A nanobody against a Bacteroidota DUF3127 protein

The starting design is a 123-residue nanobody that rests on the strands and neighbouring loops of a DUF3127 domain-containing protein from Bacteroidota. All structures and binding effects here are computed predictions, not measurements.

Target sequence: MDIAGKIIQILPEVGGQSAKGPWKKQEFIIETQEQFPKKVCLSNWNDKVVLTQAMIGSDVQASINLESREYNGRWYTEIRVWKMESMASGSSSSQQMPPPPTDIPPLSEETDLDDMPF

Starting nanobody: QVQLQESGGGLVQAGGSLRLSCTASGRISILFGMGWFRQAPGKDREFVAAIILIDGGTDNAGSVKGRFTISRDNAKNTVYLQMNSLKPEDTAVYYCAATPGIFLGDEDEYGYWGQGTQVTVSS

Modelled complex:
């Protein structure tokens, strides 16, 4: 499933240790280019795609997996990116891999980059 | 980024009750859920229960549904597991865990873990 939009924000990377090793996650916001633009939060796990601060303002097409869970009558949805291509800067694309939903690479001694935008 | 501290384990007779506590510290604002897993000797670690930190929605494993209740004290950043009607089969090391994701029953989605607390249920 694909979604297109302009990257307007890249959120701080977070990470931890799971039973299968360290992991990291970085959320980012795209804005759809419709008459009434909509903001969509996508999650990038374990650097599945390249995210850099220089990409803010870029038009992208993201290949995504959507999955929901229900808890006590309320539904929650996660949107995971597994492939992303720049639409405005030509065919310079990240090296994409199929999303490995279960593997989380090691979190090193990351000093919590929540205090800086990249 | 997040540290978890469990307490409340111990020895109890079958039919008895225990309450486990888990307090989170650090960058707790990144967390969506906190919960409990357990590992009996010689078995894989299994999901017990979890709670959504912002609204209190819960998920419970079928084997403990109706006996165990998970709850949260927002002011203390603490999650509790009330374990009633304990059985010898509930004997395990209980681990507190926390996740930034929405998949509360999936062990692989939990990025932060406590050291574990022993619960022993005698017959």
């Amino acid at each position: 499933m694909d979604i297109a939009g302009k990257i307007i924000q890249i959120l701080p990377e977070v990470g931890g240790q799971s039973a299968k090793g360290p992991w990291k996650k970085q959320e980012f916001i795209i804005e759809t280019q419709e008459q009434f633009p909509k903001k969509v939060c996508l999650s990038n796990w374990n650097d599945k795609v390249v995210l850099t601060q220089a990409m803010i303002g870029s038009d992208v097409q993201a290949s995504i997996n959507l999955e929901s869970r229900e808890y006590n009558g309320r539904w929650y949805t996660e949107i995971r990116v597994w492939k992303m291509e720049s639409m405005a800067s030509g065919s310079s694309s990240s090296q994409q891999m199929p999303p490995p939903p279960t593997d989380i690479p090691p979190l090193s001694e990351e000093t919590d980059l929540d205090d800086m935008p990249f | 980024q997040v540290q978890l501290q469990e307490s409340g384990g111990g020895l109890v007779q079958a039919g008895g009750s225990l309450r486990l506590s888990c307090t989170a510290s650090g960058r707790i604002s990144i967390l969506f859920g906190m919960g409990w897993f357990r590992q009996a000797p010689g078995k894989d670690r299994e999901f017990v229960a979890a709670i959504i930190l912002i609204d209190g929605g819960t998920d419970n494993a079928g084997s403990v549904k109706g006996r165990f209740t998970i709850s949260r004290d927002n002011a203390k950043n603490t999650v509790y597991l009330q374990m009633n009607s304990l059985k010898p089969e509930d004997t395990a090391v209980y681990y507190c865990a926390a996740t930034p994701g929405i998949f509360l029953g999936d062990e692989d989605e939990y990025g932060y873990w406590g050291q574990g607390t022993q619960v022993t249920v005698s017959s």

Numbering runs sequentially along each chain, without an antibody scheme. The binder's CDR3 makes most of the contacts, stretching from the target's W23 to its Y71 and E78. CDR2 meets target Y71, N72, R74 and Y76, while CDR1 touches V14 and Y76. Each mutant is built on, and compared with, the running best. Substituted residues are the binder's, and their contact partners are the target's.

Problem: In CDR3, I102 lies against Y76, T77 and E78, with a backbone hydrogen bond to Y71, while Y110 grazes Q17, S18 and W23. Does the I102->M, Y110->L mutant lose affinity?

Solution: Yes, a large loss is predicted. No reliable pose emerges, and the blame cannot be divided between the substitutions.

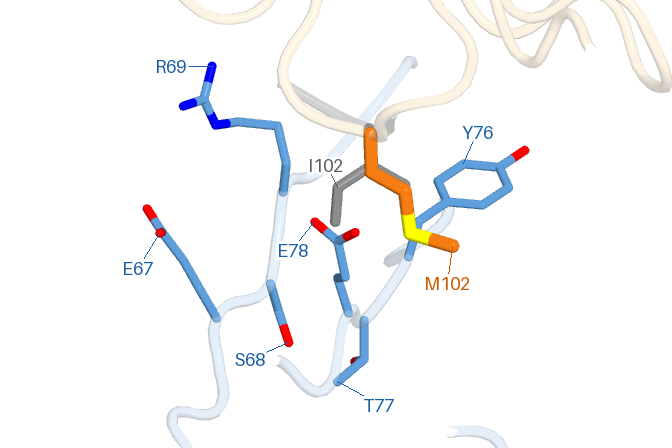
I102->M near Y76, T77 and E78, with the old side chain gray, the new one orange and target residues blue. These views use one predicted model apiece and draw its polar contacts as dashes; only those that persist from model to model count as bonds in the text.

Problem: G101 in CDR3 has no steady partner. Predict the outcome of G101->S on complex formation.

Solution: Complex formation is predicted to be favoured, making this the running best. Serine touches W45, and new hydrogen bonds join binder I102's backbone to target E78 and binder W113 to target Q17's backbone. A small side chain may fill a gap and steady the loop.

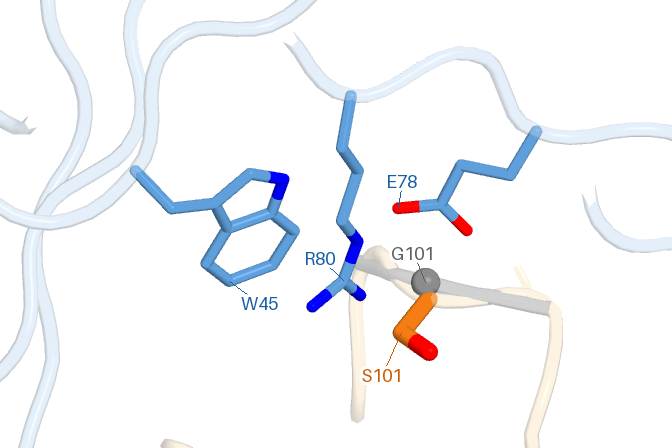
G101->S beside target W45, E78 and R80.

Problem: D55 in CDR2 forms a salt bridge with R74 and a hydrogen bond to Y76. How would you characterise the impact of D55->Q on the bound state?

Solution: The modelled bound state is destabilised. Glutamine keeps the Y76 bond but loses the salt bridge, suggesting that the charge matters. Hydrogen bonds from binder T58, I102 and W113 also disappear.

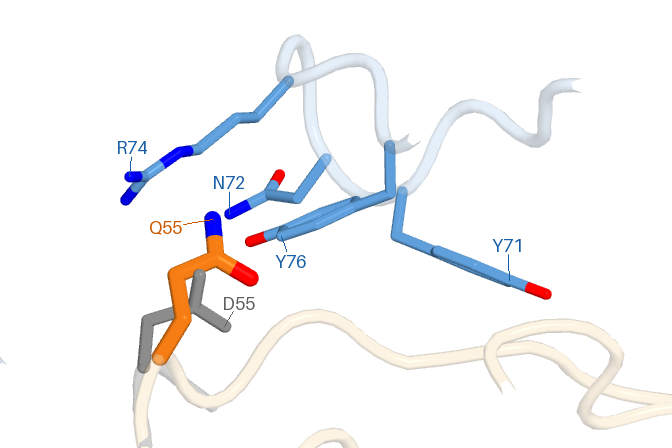
D55->Q near target R74 and Y76, with the old binder laid onto the new pose.

Problem: P100 in CDR3 rests against W23. Is P100->R worth making?

Solution: Probably not; predicted binding falls sharply, with no dependable pose. Arginine may be unwelcome on an aromatic surface so close to the target's positive K25.

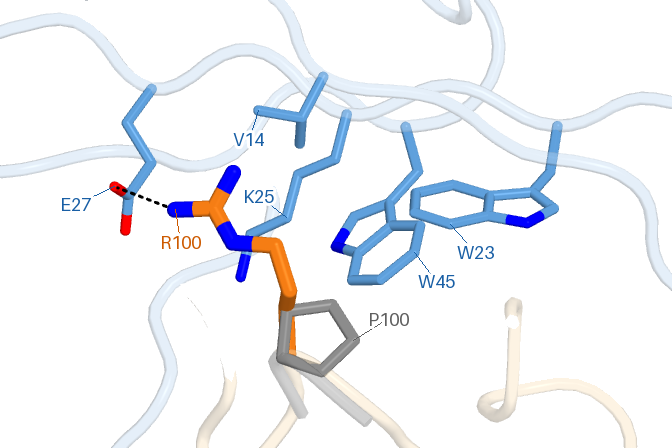
P100->R beside target W23, K25 and W45.

Problem: L104 in CDR3 leans on Y71 and hydrogen bonds to it through the backbone. Is binding lost with L104->E?

Solution: Yes, predicted binding declines steeply, and the placement becomes uncertain. A carboxylate is probably a poor replacement for leucine's nonpolar surface against the tyrosine ring.

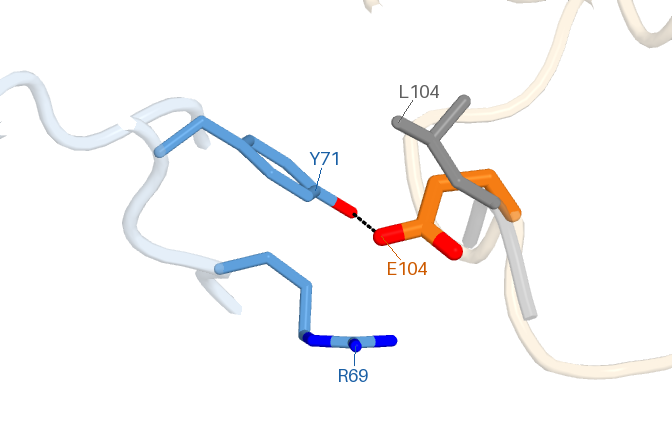
L104->E beside target R69 and Y71.

Problem: S101 touches W45. Give me a call on S101->M: keep, cut, or indifferent?

Solution: Cut; predicted binding is far worse, and no convincing complex forms. The space that admits serine may be too tight for methionine.

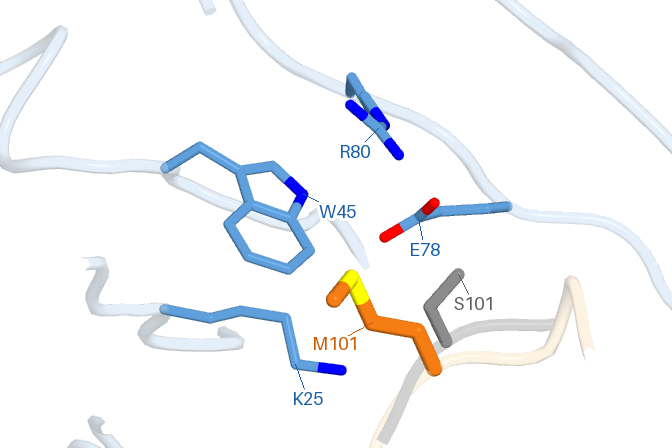
S101->M among target K25, W45, E78 and R80.

Problem: F103 in CDR3 spreads over E67, R69, E78 and R80. Does the F103->L mutant lose affinity?

Solution: Yes, it is predicted to. Leucine reaches only E67 and R69, and binder I102 loses its bond to target E78. The smaller side chain apparently gives up coverage with nothing to compensate.

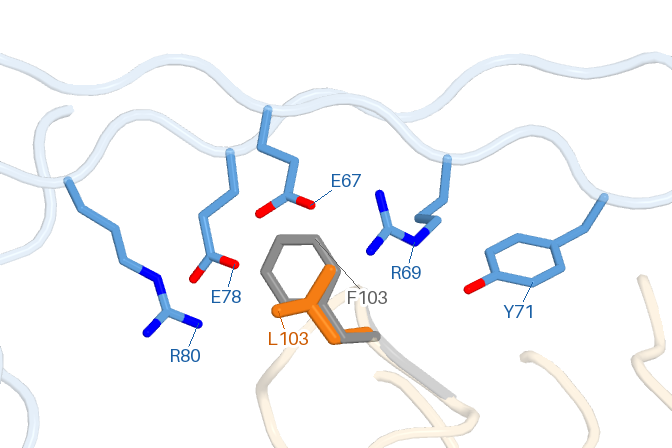
F103->L near target E67, R69, E78 and R80.

Problem: L104 still sits against Y71. Predict the outcome of L104->R on complex formation.

Solution: Complex formation is predicted to be strongly disfavoured, with no trustworthy pose. Both charges fare badly here, which suggests a need for a nonpolar side chain.

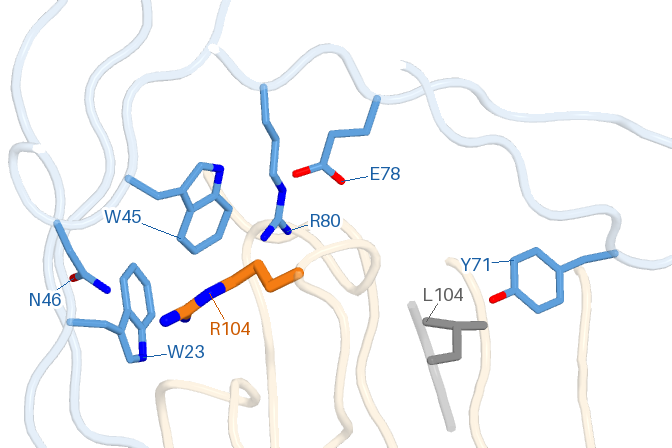
L104->R with target W45, Y71, E78 and R80, the mutant laid onto the earlier design's pose.

Problem: I52 in CDR2 contacts Y71 and Y76, and S101 touches W45. How do I52->M and S101->H together affect the bound state?

Solution: The modelled bound state is greatly destabilised and has no clear pose. Crowding at 101 would fit the S101->M result, but I52->M may contribute too.

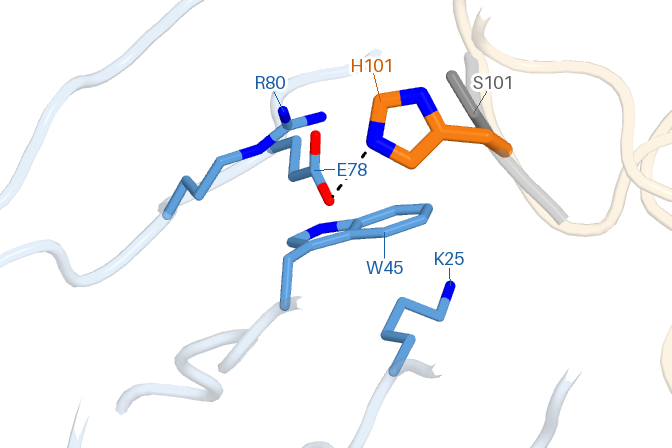
S101->H among target K25, W45, E78 and R80.

Problem: F103 covers the charged patch of E67, R69, E78 and R80. Is F103->D worth making?

Solution: Probably not; binding is predicted to fall. Aspartate forms a salt bridge with R69 but sits near the negative E67, and binder I102's bond to target E78 goes. Repulsion and reduced coverage probably outweigh the new pair.

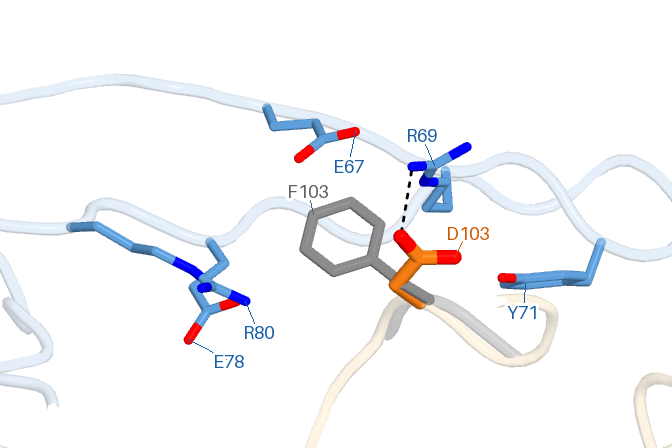
F103->D near target E67, R69 and E78.

Problem: I102 now nestles against S68, Y76, T77 and E78, with backbone bonds to Y71 and E78. Is binding lost with I102->M alone?

Solution: Yes, predicted binding declines. Methionine keeps those neighbours and adds E67, but the backbone bond to E78 goes, as does binder W113's bond to target Q17. Isoleucine's branched shape may hold the loop better.

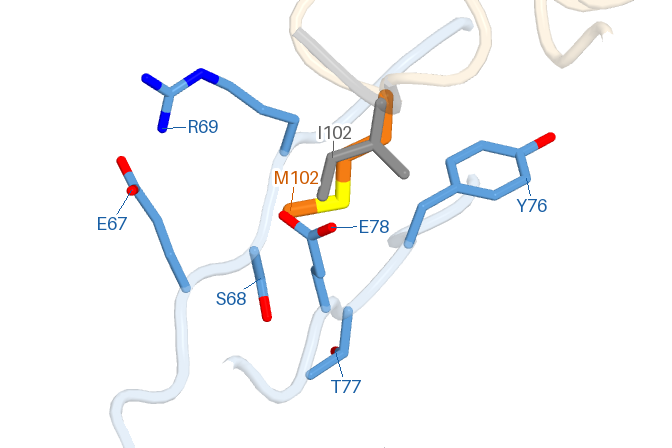
I102->M near target E67, Y76, T77 and E78, with the old binder laid onto the new pose.

Problem: I102 remains in its niche beside Y76, T77 and E78. Keep, cut, or indifferent on I102->Q?

Solution: Cut; predicted binding is much worse, and no credible pose is found. Partly burying a polar amide probably adds a cost that methionine avoids.

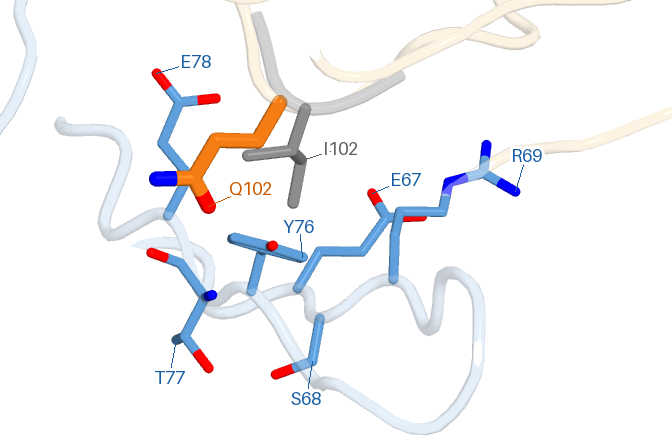
I102->Q near target S68, Y76, T77 and E78.

Problem: G57 in CDR2 just brushes N72, and E109 in CDR3 forms a salt bridge with R80. Does the G57->L, E109->D mutant lose affinity?

Solution: Yes, heavily, by prediction. Leucine meets R74, while aspartate has no steady partner, perhaps being too short to reach R80. Binder R27 gains a hydrogen bond to target E13's backbone, but binder I102 and W113 each lose one. Either substitution could be responsible.

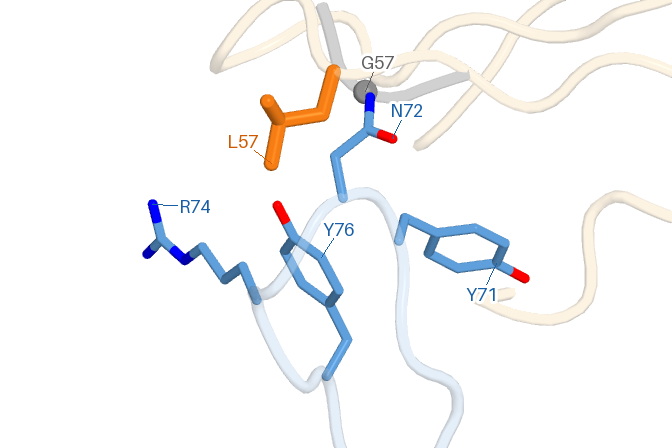
G57->L near target Y71, N72, R74 and Y76.

Problem: I102 contacts S68, Y76, T77 and E78, and F103 covers E67, R69, E78 and R80. Predict the outcome of I102->L with F103->W.

Solution: Complex formation is predicted to be strongly disfavoured. Leucine trades S68 for R69 and loses the backbone bond to E78, while tryptophan misses R80. These modest shifts do not fully explain so large a drop.

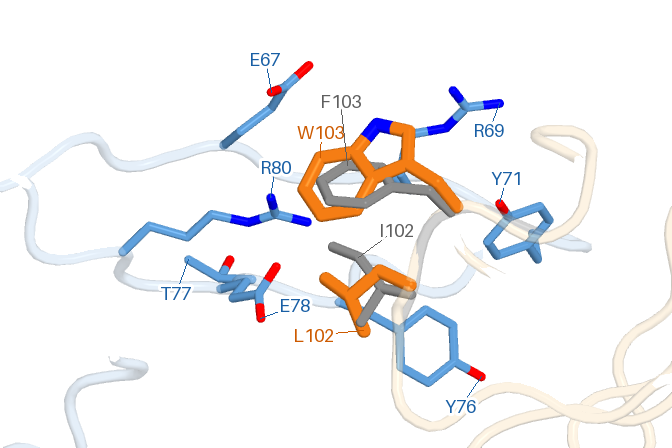
I102->L and F103->W near target E67, R69, Y76 and E78, with the old binder laid onto the new pose.

Problem: G57 skims N72, and F103 lies across the charged patch. How would you characterise the impact of G57->A with F103->R?

Solution: The modelled bound state is stabilised, and both enter the running best. Alanine contacts Y71 and N72, and binder D55 settles against target Y76. Arginine lies along E67 and R69, forming a salt bridge with E67. These gains seem to outweigh its nearness to positive R69 and R80 and the loss of binder I102's bond to target E78, though neither substitution can claim the credit alone.

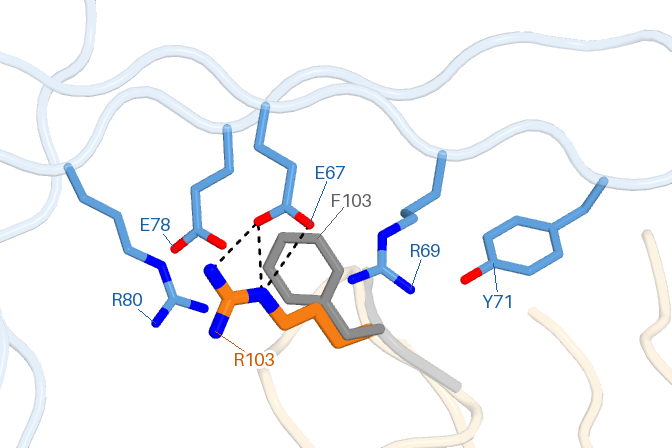
F103->R near target E67, R69, E78 and R80.

Problem: S29 in CDR1 has no steady partner, while P100 contacts W23 and K25, with a backbone bond to K25. Are S29->D and P100->L worth making?

Solution: Probably, yes. A gain in binding is predicted, and both join the running best. Aspartate finds no partner, while leucine keeps proline's contacts and adds W45. Binder S101 leaves W45, binder S101 and I102 gain hydrogen bonds to target E78, and binder G111 switches its backbone bond from target Q17 to W23. Nonpolar contact with both tryptophans is a plausible cause, although P100->L is never tested alone.

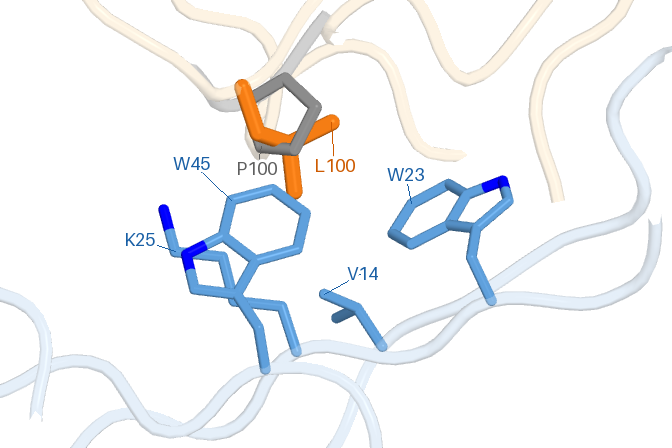
P100->L beside target W23, K25 and W45.

Problem: I52 touches Y71 and Y76, and G111 in CDR3 has its backbone bond to W23. Is binding lost with I52->V and G111->H?

Solution: Yes, predicted binding declines. Histidine keeps that bond and contacts W23 and W45, and binder T58 gains a bond to target N72, but valine no longer reaches Y71. That lost contact or the loss of glycine's flexibility could be the cost.

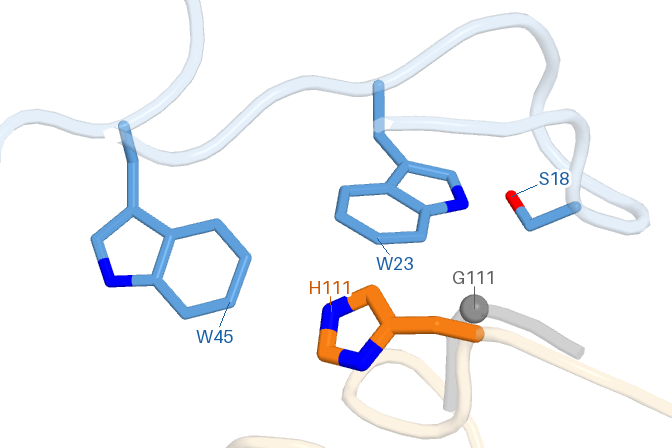
G111->H near target S18, W23 and W45.

The best design overall carries S29->D, G57->A, P100->L, G101->S and F103->R. It is predicted to bind far better than the start, with a confidently modelled interface.

Final nanobody: QVQLQESGGGLVQAGGSLRLSCTASGRIDILFGMGWFRQAPGKDREFVAAIILIDGATDNAGSVKGRFTISRDNAKNTVYLQMNSLKPEDTAVYYCAATLSIRLGDEDEYGYWGQGTQVTVSS

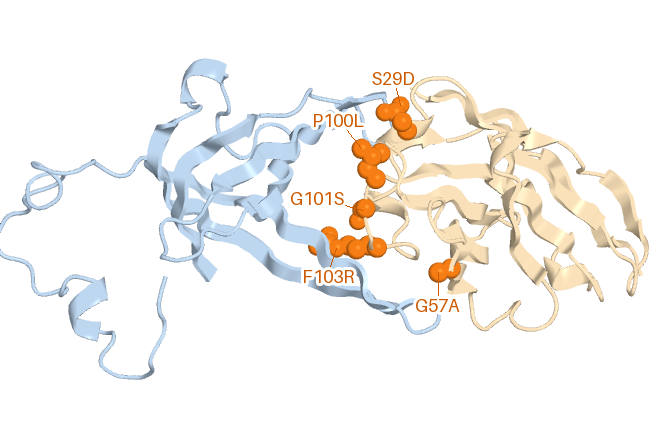
The final complex, with the target pale blue, the binder pale orange and side chains that differ from the start as orange spheres.

The predictions favour a closely fitted CDR3. Binder position 100 suits leucine against target W23 and W45, and 101 suits a small serine, which ends up hydrogen bonding to target E78 and R80. Position 102 prefers isoleucine beside target Y76, and 104 leucine against target Y71. At 103, arginine paired with target E67 does well alongside alanine at 57. The best design also keeps binder I52 against target Y71 and Y76, and salt bridges from binder D55, D108 and E109 to target R74, K20 and R80, respectively.

On the binder, the predictions argue against arginine at 100, bulk at 101, replacing isoleucine at 102, leucine or aspartate at 103, charge at 104 and removing the charge at 55.